The surface this binder covers runs from a short helix near the start of the target, along a loop rich in leucine and proline, and onto strands that carry more greasy side chains. The target is the chloroplastic 20 kDa chaperonin of Carpediemonas membranifera, or possibly one domain of it.

Target sequence: MPLTTVAGLKPLFNNVLLKKIVESRKVGGVILPDTARTPLQQATVIAAGPGSYNQAGQLIATSVKEDDKVLFSDFAGHKLSVMGDEYIMVRDSDIIAKLP

We start from this helical minibinder of 91 residues: SSKSDEDFYEEQEKVFEELFEEIDEGMSPDEIAKLIKRHFKRFAKKFGLSGTLGELIMFAMDFIDMAAKRGFNEEIANTAAQRFVELMEKS

Predicted starting complex, target first:
């Protein structure tokens, strides 16, 4: 779901706002290996920044877009819990994979 | 990105600069949330934002990020951001 219309309210640079998919591991049947022990989390992309500029002034665009479902590392980022949902702002580089 | 995206980000940063200049060290999270709400409403009107939950969460998260970069108390900033979203979602 898009957050804005034309002018868009979007994260700065290569930041990506995620809505965590809560309880996917607790509901049973969700397959994450216990042996991994990594804090991998699933989320839906709410908004993605335009990217970051390299030294040549070229935009390196973020790799994800709104409504993508992603797997990300839960080690960093600013979190906000509101109305029973958990949101986190991460960098594009913290996203491990897009999910089907 | 487009030129309108660049104008949007410039205005967003200006809004947060003004917002942080208005925050007094003695302000409660509720008082800060009301400041965030006023600035969001002004910003939203300028850019045609409808105030969807996603827009509220985005603005709140950008506030938290900017607060951290300025060395502002993260717990107070997070609480204020939560209160802002709750204020806007009350009908």
């Amino acid at each position: 779901m898009p957050l804005t219309t034309v002018a868009g309210l979007k994260p700065l640079f290569n930041n990506v706002l995620l809505k965590k998919i809560v309880e996917s591991r607790k509901v049973g049947g969700v397959i994450l290996p216990d042996t991994a022990r990594t804090p991998l989390q699933q989320a839906t992309v709410i908004a993605a920044g335009p990217g970051s500029y390299n030294q040549a002034g070229q935009l390196i665009a973020t790799s994800v877009k709104e409504d993508d479902k992603v797997l990300f590392s839960d080690f960093a980022g600013h979190k906000l819990s509101v109305m029973g949902d958990e949101y986190i702002m991460v960098r594009d580089s913290d996203i491990i994979a897009k999910l089907p | 990105s487009s030129k309108s995206d660049e104008d949007f980000y410039e205005e967003q940063e200006k809004v947060f600069e003004e917002l942080f200049e208005e925050i007094d060290e003695g302000m409660s999270p509720d008082e800060i949330a009301k400041l965030i709400k006023r600035h969001f409403k002004r910003f939203a009107k300028k850019f045609g934002l409808s105030g969807t939950l996603g827009e509220l969460i985005m603005f709140a998260m950008d506030f938290i990020d900017m607060a951290a970069k300025r060395g502002f108390n993260e717990e107070i900033a997070n609480t204020a951001a939560q209160r802002f979203v709750e204020l806007m979602e009350k009908s």

Nothing here has been tested at the bench: structures and effects on binding are all computed. Each mutant is built on, and compared with, the best design so far, which we call the template.

## D5Y and F59R

Together, D5Y and F59R are expected to reduce affinity. The binder's Asp5, in helix 1, has no steady contact, while its Phe59, in helix 3, rests on target Leu9. The mutant cannot be placed reliably, and we cannot separate the two effects.

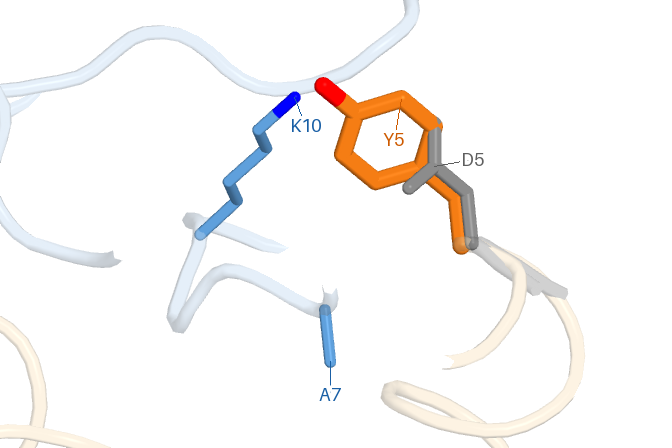
D5Y near target Ala7 and Lys10, overlaid on the template's pose, with the old side chain gray, the new one orange and target residues blue. The close-ups each come from a single predicted structure, whose polar contacts are dashed; the text follows the consensus of the predictions, so the two can differ.

## F59R and A81E

Pairing F59R with A81E is also expected to reduce affinity, again leaving the pose uncertain. Ala81, in helix 4, only grazes target Leu80. Both mutations put charge beside a leucine, a plausible cost, though neither is tested alone.

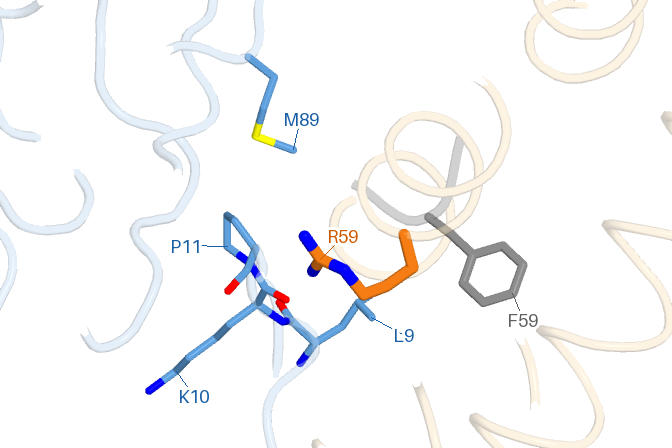
F59R overlaid on the template's pose, with target Leu9, Lys10, Pro11 and Met89.

## M58V

For M58V, the prediction is reduced affinity. Met58 reaches from helix 3 to target Leu9, Lys10, Pro11, Leu17 and Ala47. Valine is shorter and may fill that space poorly in this template; no dependable pose emerges.

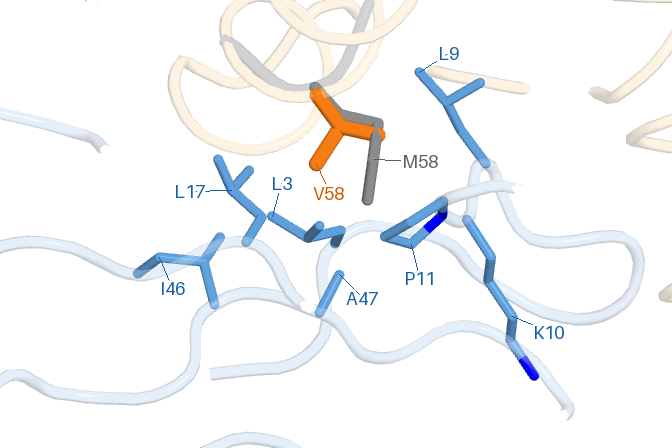
M58V overlaid on the template's pose, with target Leu9, Pro11, Leu17 and neighbours.

## F59Y

F59Y is expected to leave affinity about unchanged. Tyrosine gives up the contact with target Leu9, and the binder shifts: helix 1 loses some packing, while helix 3 gains contacts with target Leu80 and Tyr87. These may offset each other.

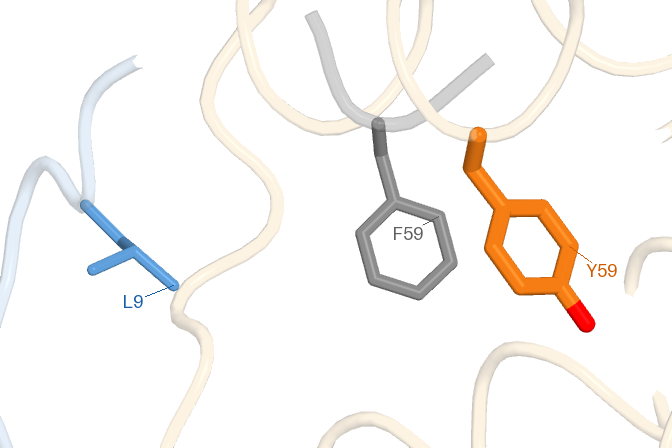
F59Y beside target Leu9.

## D5R

On its own, D5R is expected to reduce affinity, and no reliable pose is found. Asp5 has no steady contact to lose, but a positive charge may be unwelcome near target Lys10.

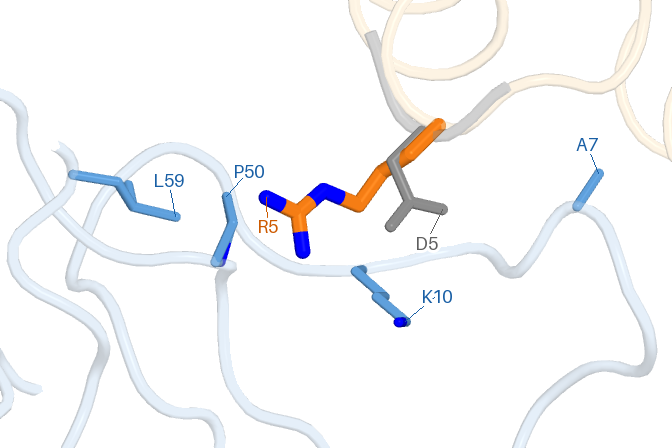
D5R overlaid on the template's pose, with target Ala7, Lys10, Pro50 and Leu59.

## M61F and D65V

We expect enhanced affinity from M61F with D65V, both in helix 3. Phe61 keeps methionine's contacts with target Leu17, His78, Lys79, Leu80, Ile88 and Met89, and adds Tyr87. Val65 gives up aspartate's hydrogen bond to target His78 and just brushes Phe13, Asn15 and Met89. We cannot apportion the credit, but the pair becomes the template.

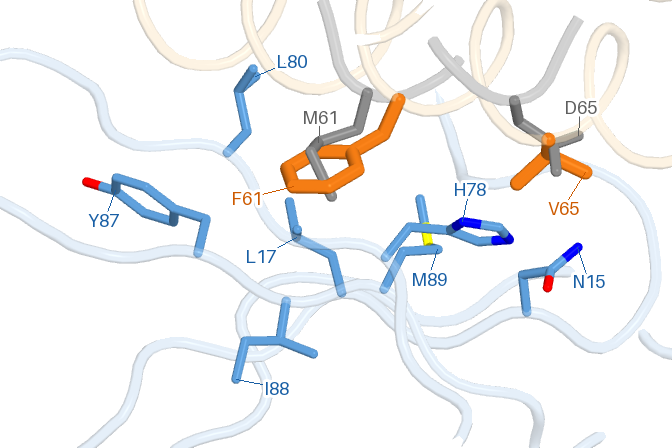
M61F and D65V among target residues including Leu17, His78, Tyr87 and Met89.

## D62N

D62N is expected to enhance affinity greatly. Asp62, in helix 3, packs against target Leu12 and hydrogen-bonds to its backbone. Asparagine keeps both interactions and also bonds to the backbone of Lys10. Its amide can donate as well as accept, and has no charge to bury, which probably explains the gain. We carry it forward.

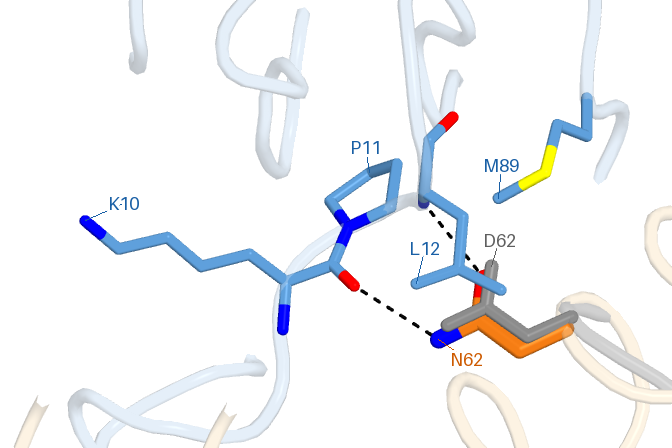
D62N with target Lys10, Pro11, Leu12 and Met89.

## E55D

A large reduction in affinity is expected from E55D. Glu55, in helix 3, lies against target Leu9, and the mutant has no trustworthy pose. The charge is the same, so the missing methylene, or aspartate's poorer fit in a helix, may be responsible.

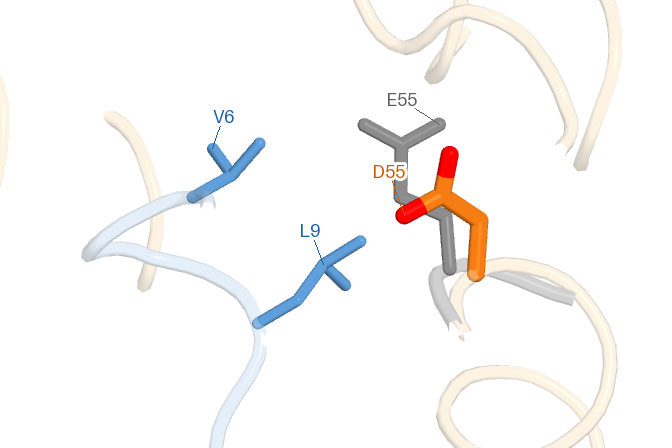
E55D overlaid on the template's pose, with target Val6 and Leu9.

## E89A

With E89A, predicted affinity hardly moves. Glu89, at the end of helix 4, only skims target Val82 and Met83, so little is lost when alanine makes no steady contact.

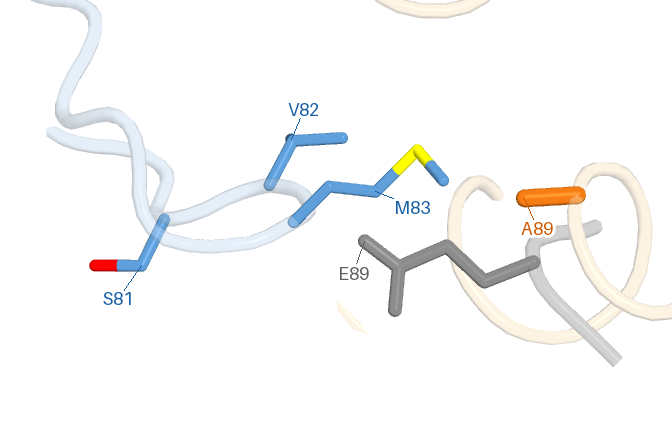
E89A near target Ser81, Val82 and Met83.

## F8L and F61T

Combining F8L and F61T is expected to reduce affinity sharply, with no credible pose. Phe8, in helix 1, covers target Ala7, Gly8 and Leu9, while Phe61 sits on the strands. Small, polar threonine seems a poor filler there, but it is not tested alone.

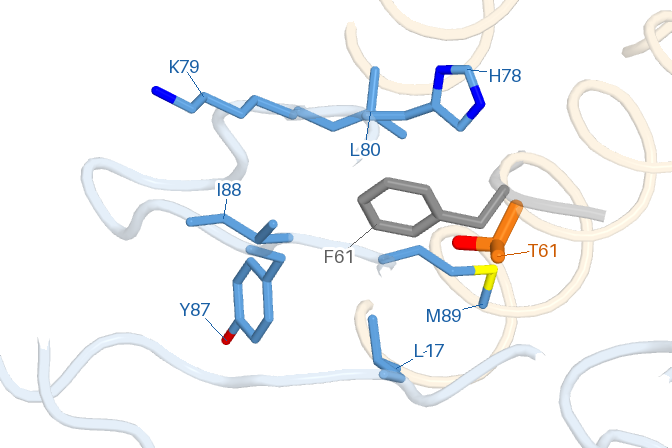
F61T overlaid on the template's pose, with target Leu17, Leu80, Tyr87 and neighbours.

## I57A

I57A is expected to reduce affinity severely. Ile57, in helix 3, nestles against target Val82 and Tyr87. Alanine probably leaves a gap in this hydrophobic contact, and the mutant cannot be placed with confidence.

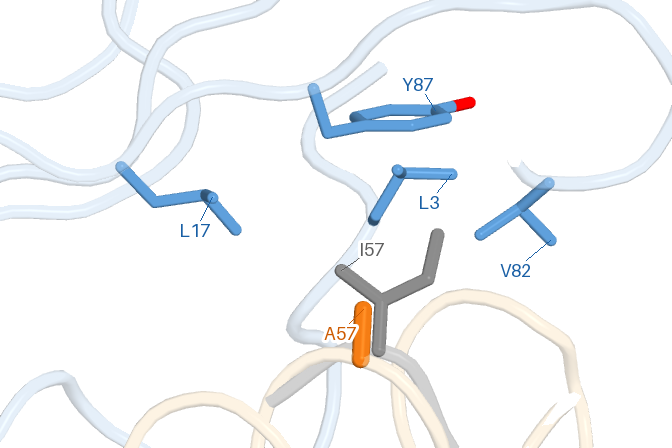
I57A overlaid on the template's pose, with target Leu3, Leu17, Val82 and Tyr87.

## F61M

Going back to methionine with F61M brings little expected change in affinity. Only target Tyr87 drops out of this position's contacts, and binder Gln12 gains a hydrogen bond to the backbone of target Lys10. Either large hydrophobic side chain appears to serve; the template keeps Phe61.

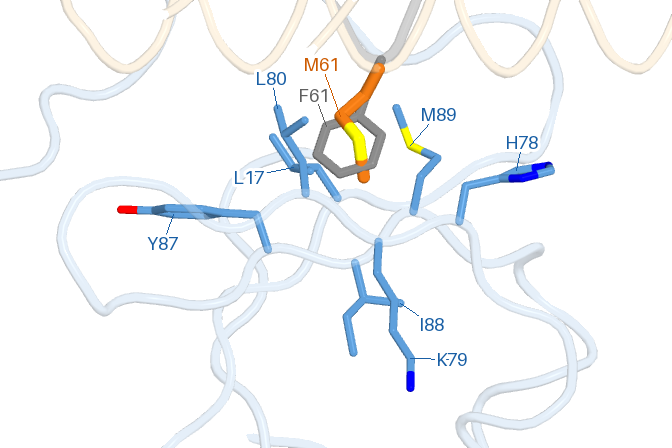
F61M with target Leu17, Leu80, Tyr87, Met89 and neighbours.

## F43L and N62V

Affinity is expected to fall steeply with F43L and N62V. In helix 2, Leu43 loses phenylalanine's contact with target Leu9. Valine's side chain cannot make Asn62's bonds to the target backbone, and helix 3 also loses packing on target Val82 and Leu80. Either mutation could contribute.

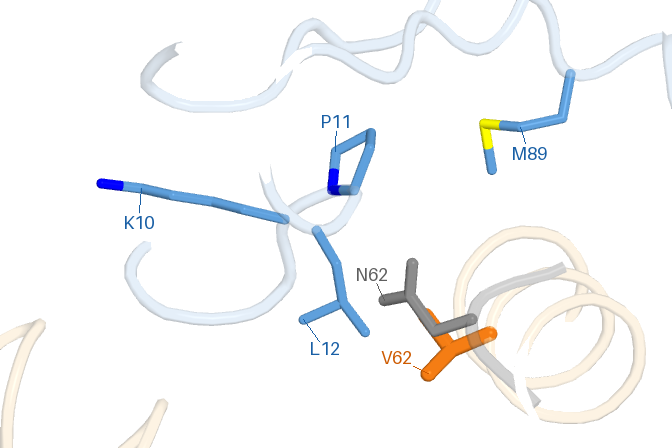
N62V with target Lys10, Pro11, Leu12 and Met89.

## G54R

G54R is expected to enhance affinity. Gly54, early in helix 3, makes no steady contact. Arginine reaches out to form a salt bridge with target Glu66 and a hydrogen bond to the backbone of Ile46, which likely accounts for the gain. Binder Leu53 also picks up target Met83. This is our new template.

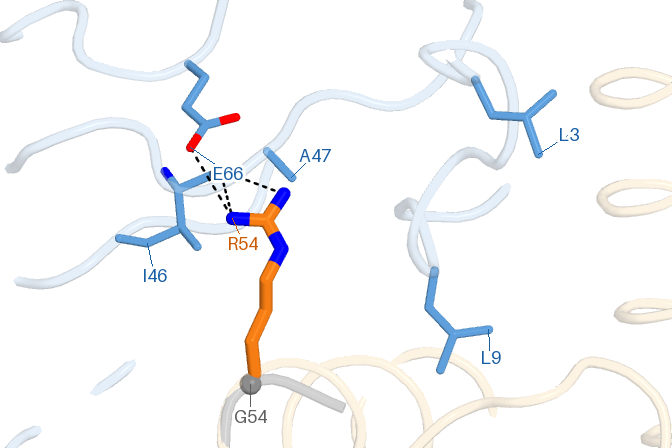
G54R with target Ile46, Glu66 and neighbours.

## D5E

Expected affinity stays much the same with D5E. In this template Asp5 bonds to the backbone of target Ala7; glutamate trades that for a salt bridge with Lys10, apparently an even exchange. Asp5 stays.

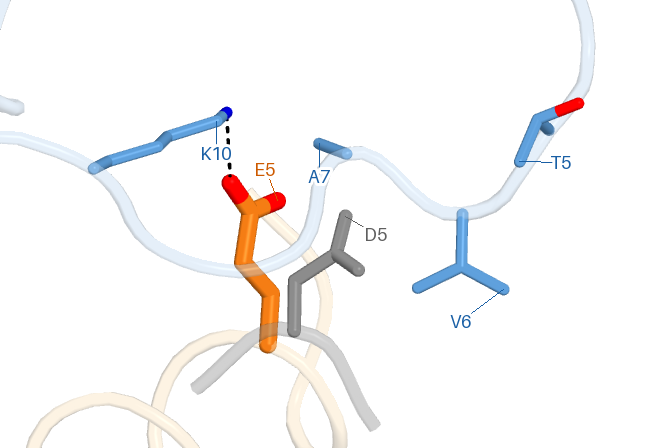
D5E with target Thr5, Val6, Ala7 and Lys10.

## F8V and M58V

F8V with M58V is expected to enhance affinity, and both are kept. Val8 still touches target Gly8 and Leu9, and Val58 keeps Leu9, Lys10 and Pro11 while losing Leu17. Binder Arg54 and Ala81 gain packing on target Ile46 and Leu80, as some other contacts disappear. The contacts do not clearly explain the gain. Recall that M58V alone was unfavourable in the starting design: its partner mutation or the changed template may make the difference.

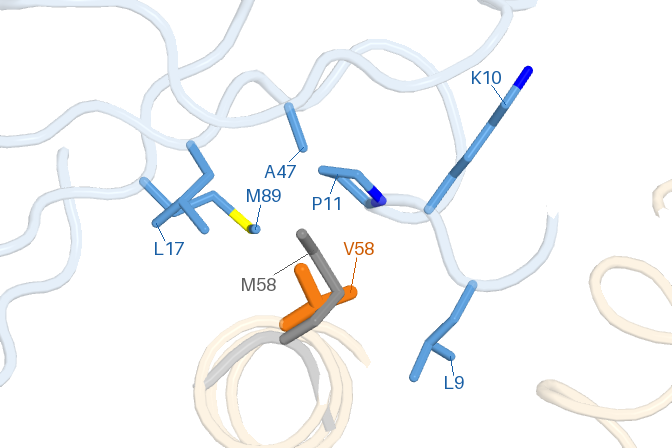
M58V with target Leu9, Lys10, Pro11, Leu17 and neighbours.

## Y9F

Removing a hydroxyl with Y9F is expected to reduce affinity. Tyr9, in helix 1, packs against target Lys10, Leu12 and Pro50 and bonds to the backbone of Phe13. Phenylalanine loses that bond and the Leu12 contact, and binder Gln12 loses its bond too. The hydroxyl may help hold this helix in place.

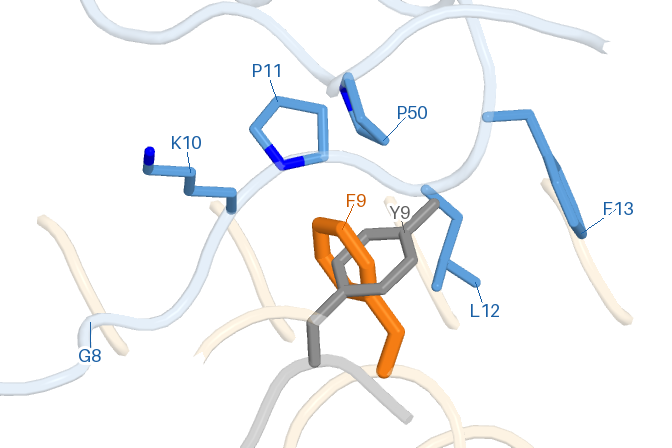
Y9F with target Lys10, Leu12, Phe13, Pro50 and neighbours.

## Q12M and E25P

The pair Q12M and E25P is expected to reduce affinity. Met12, in helix 1, still touches target Leu9 and Leu12 but lacks glutamine's bond to the Lys10 backbone; binder Tyr9 loses its bond as well. Position 25, in a loop, has no steady contact either way, although proline could affect the fold.

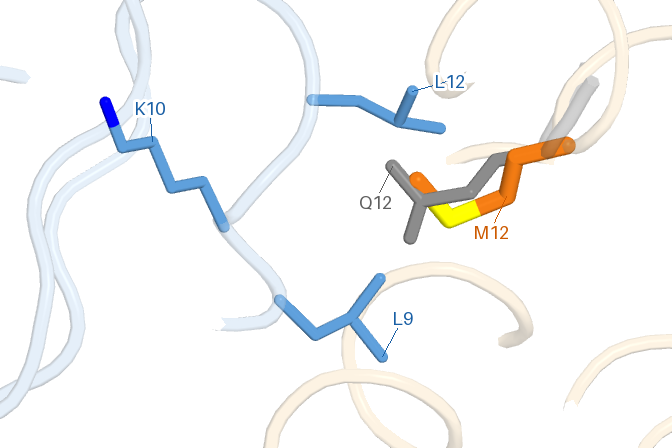
Q12M with target Leu9, Lys10 and Leu12.

## K69R

No appreciable change in affinity is expected from K69R. Lys69, in helix 3, grazes target Phe13. Arginine packs against it more fully, to no evident benefit, so lysine stays.

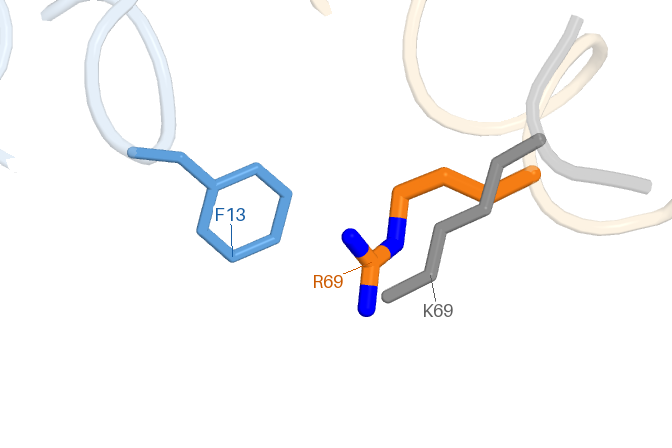
K69R beside target Phe13.

## What the target wants

The best design carries F8V, G54R, M58V, M61F, D62N and D65V. It has a confidently modelled interface and is expected to bind far more tightly than the starting design.

Final sequence: SSKSDEDVYEEQEKVFEELFEEIDEGMSPDEIAKLIKRHFKRFAKKFGLSGTLRELIVFAFNFIVMAAKRGFNEEIANTAAQRFVELMEKS

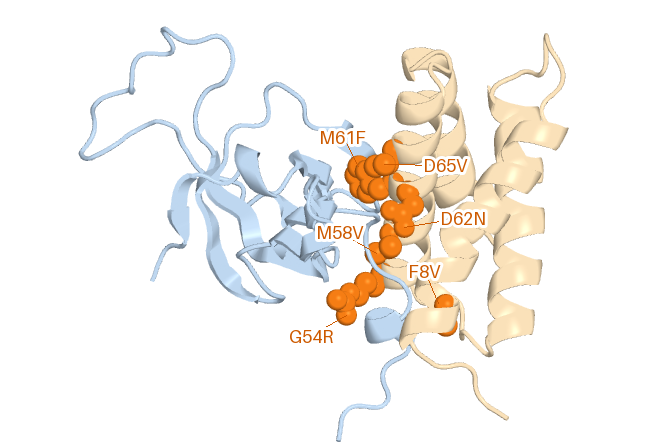
The whole final complex, target pale blue and binder pale orange, with side chains that differ from the start as orange spheres.

The predictions favor hydrophobic packing from helix 3 onto the target's strands: isoleucine at binder position 57 against Val82 and Tyr87, and phenylalanine or methionine at 61 over Leu17, Leu80 and Met89. Around target Leu9, they favor keeping the binder's Glu55, alongside Phe43, and accept valines at 8 and 58 together in the later template.

They also favor polar side chains that reach the target's exposed backbone: above all the binder's Asn62, then Tyr9 and probably Gln12. Arginine at 54 adds a salt bridge to target Glu66. Binder position 5 takes either acidic residue, while 69 and 89 tolerate the changes tried.

They argue against shortening Glu55 or Ile57, putting arginine at 5, and removing those backbone hydrogen bonds. Arginine at 59 and threonine at 61 are suspect too, though each appears only alongside another mutation.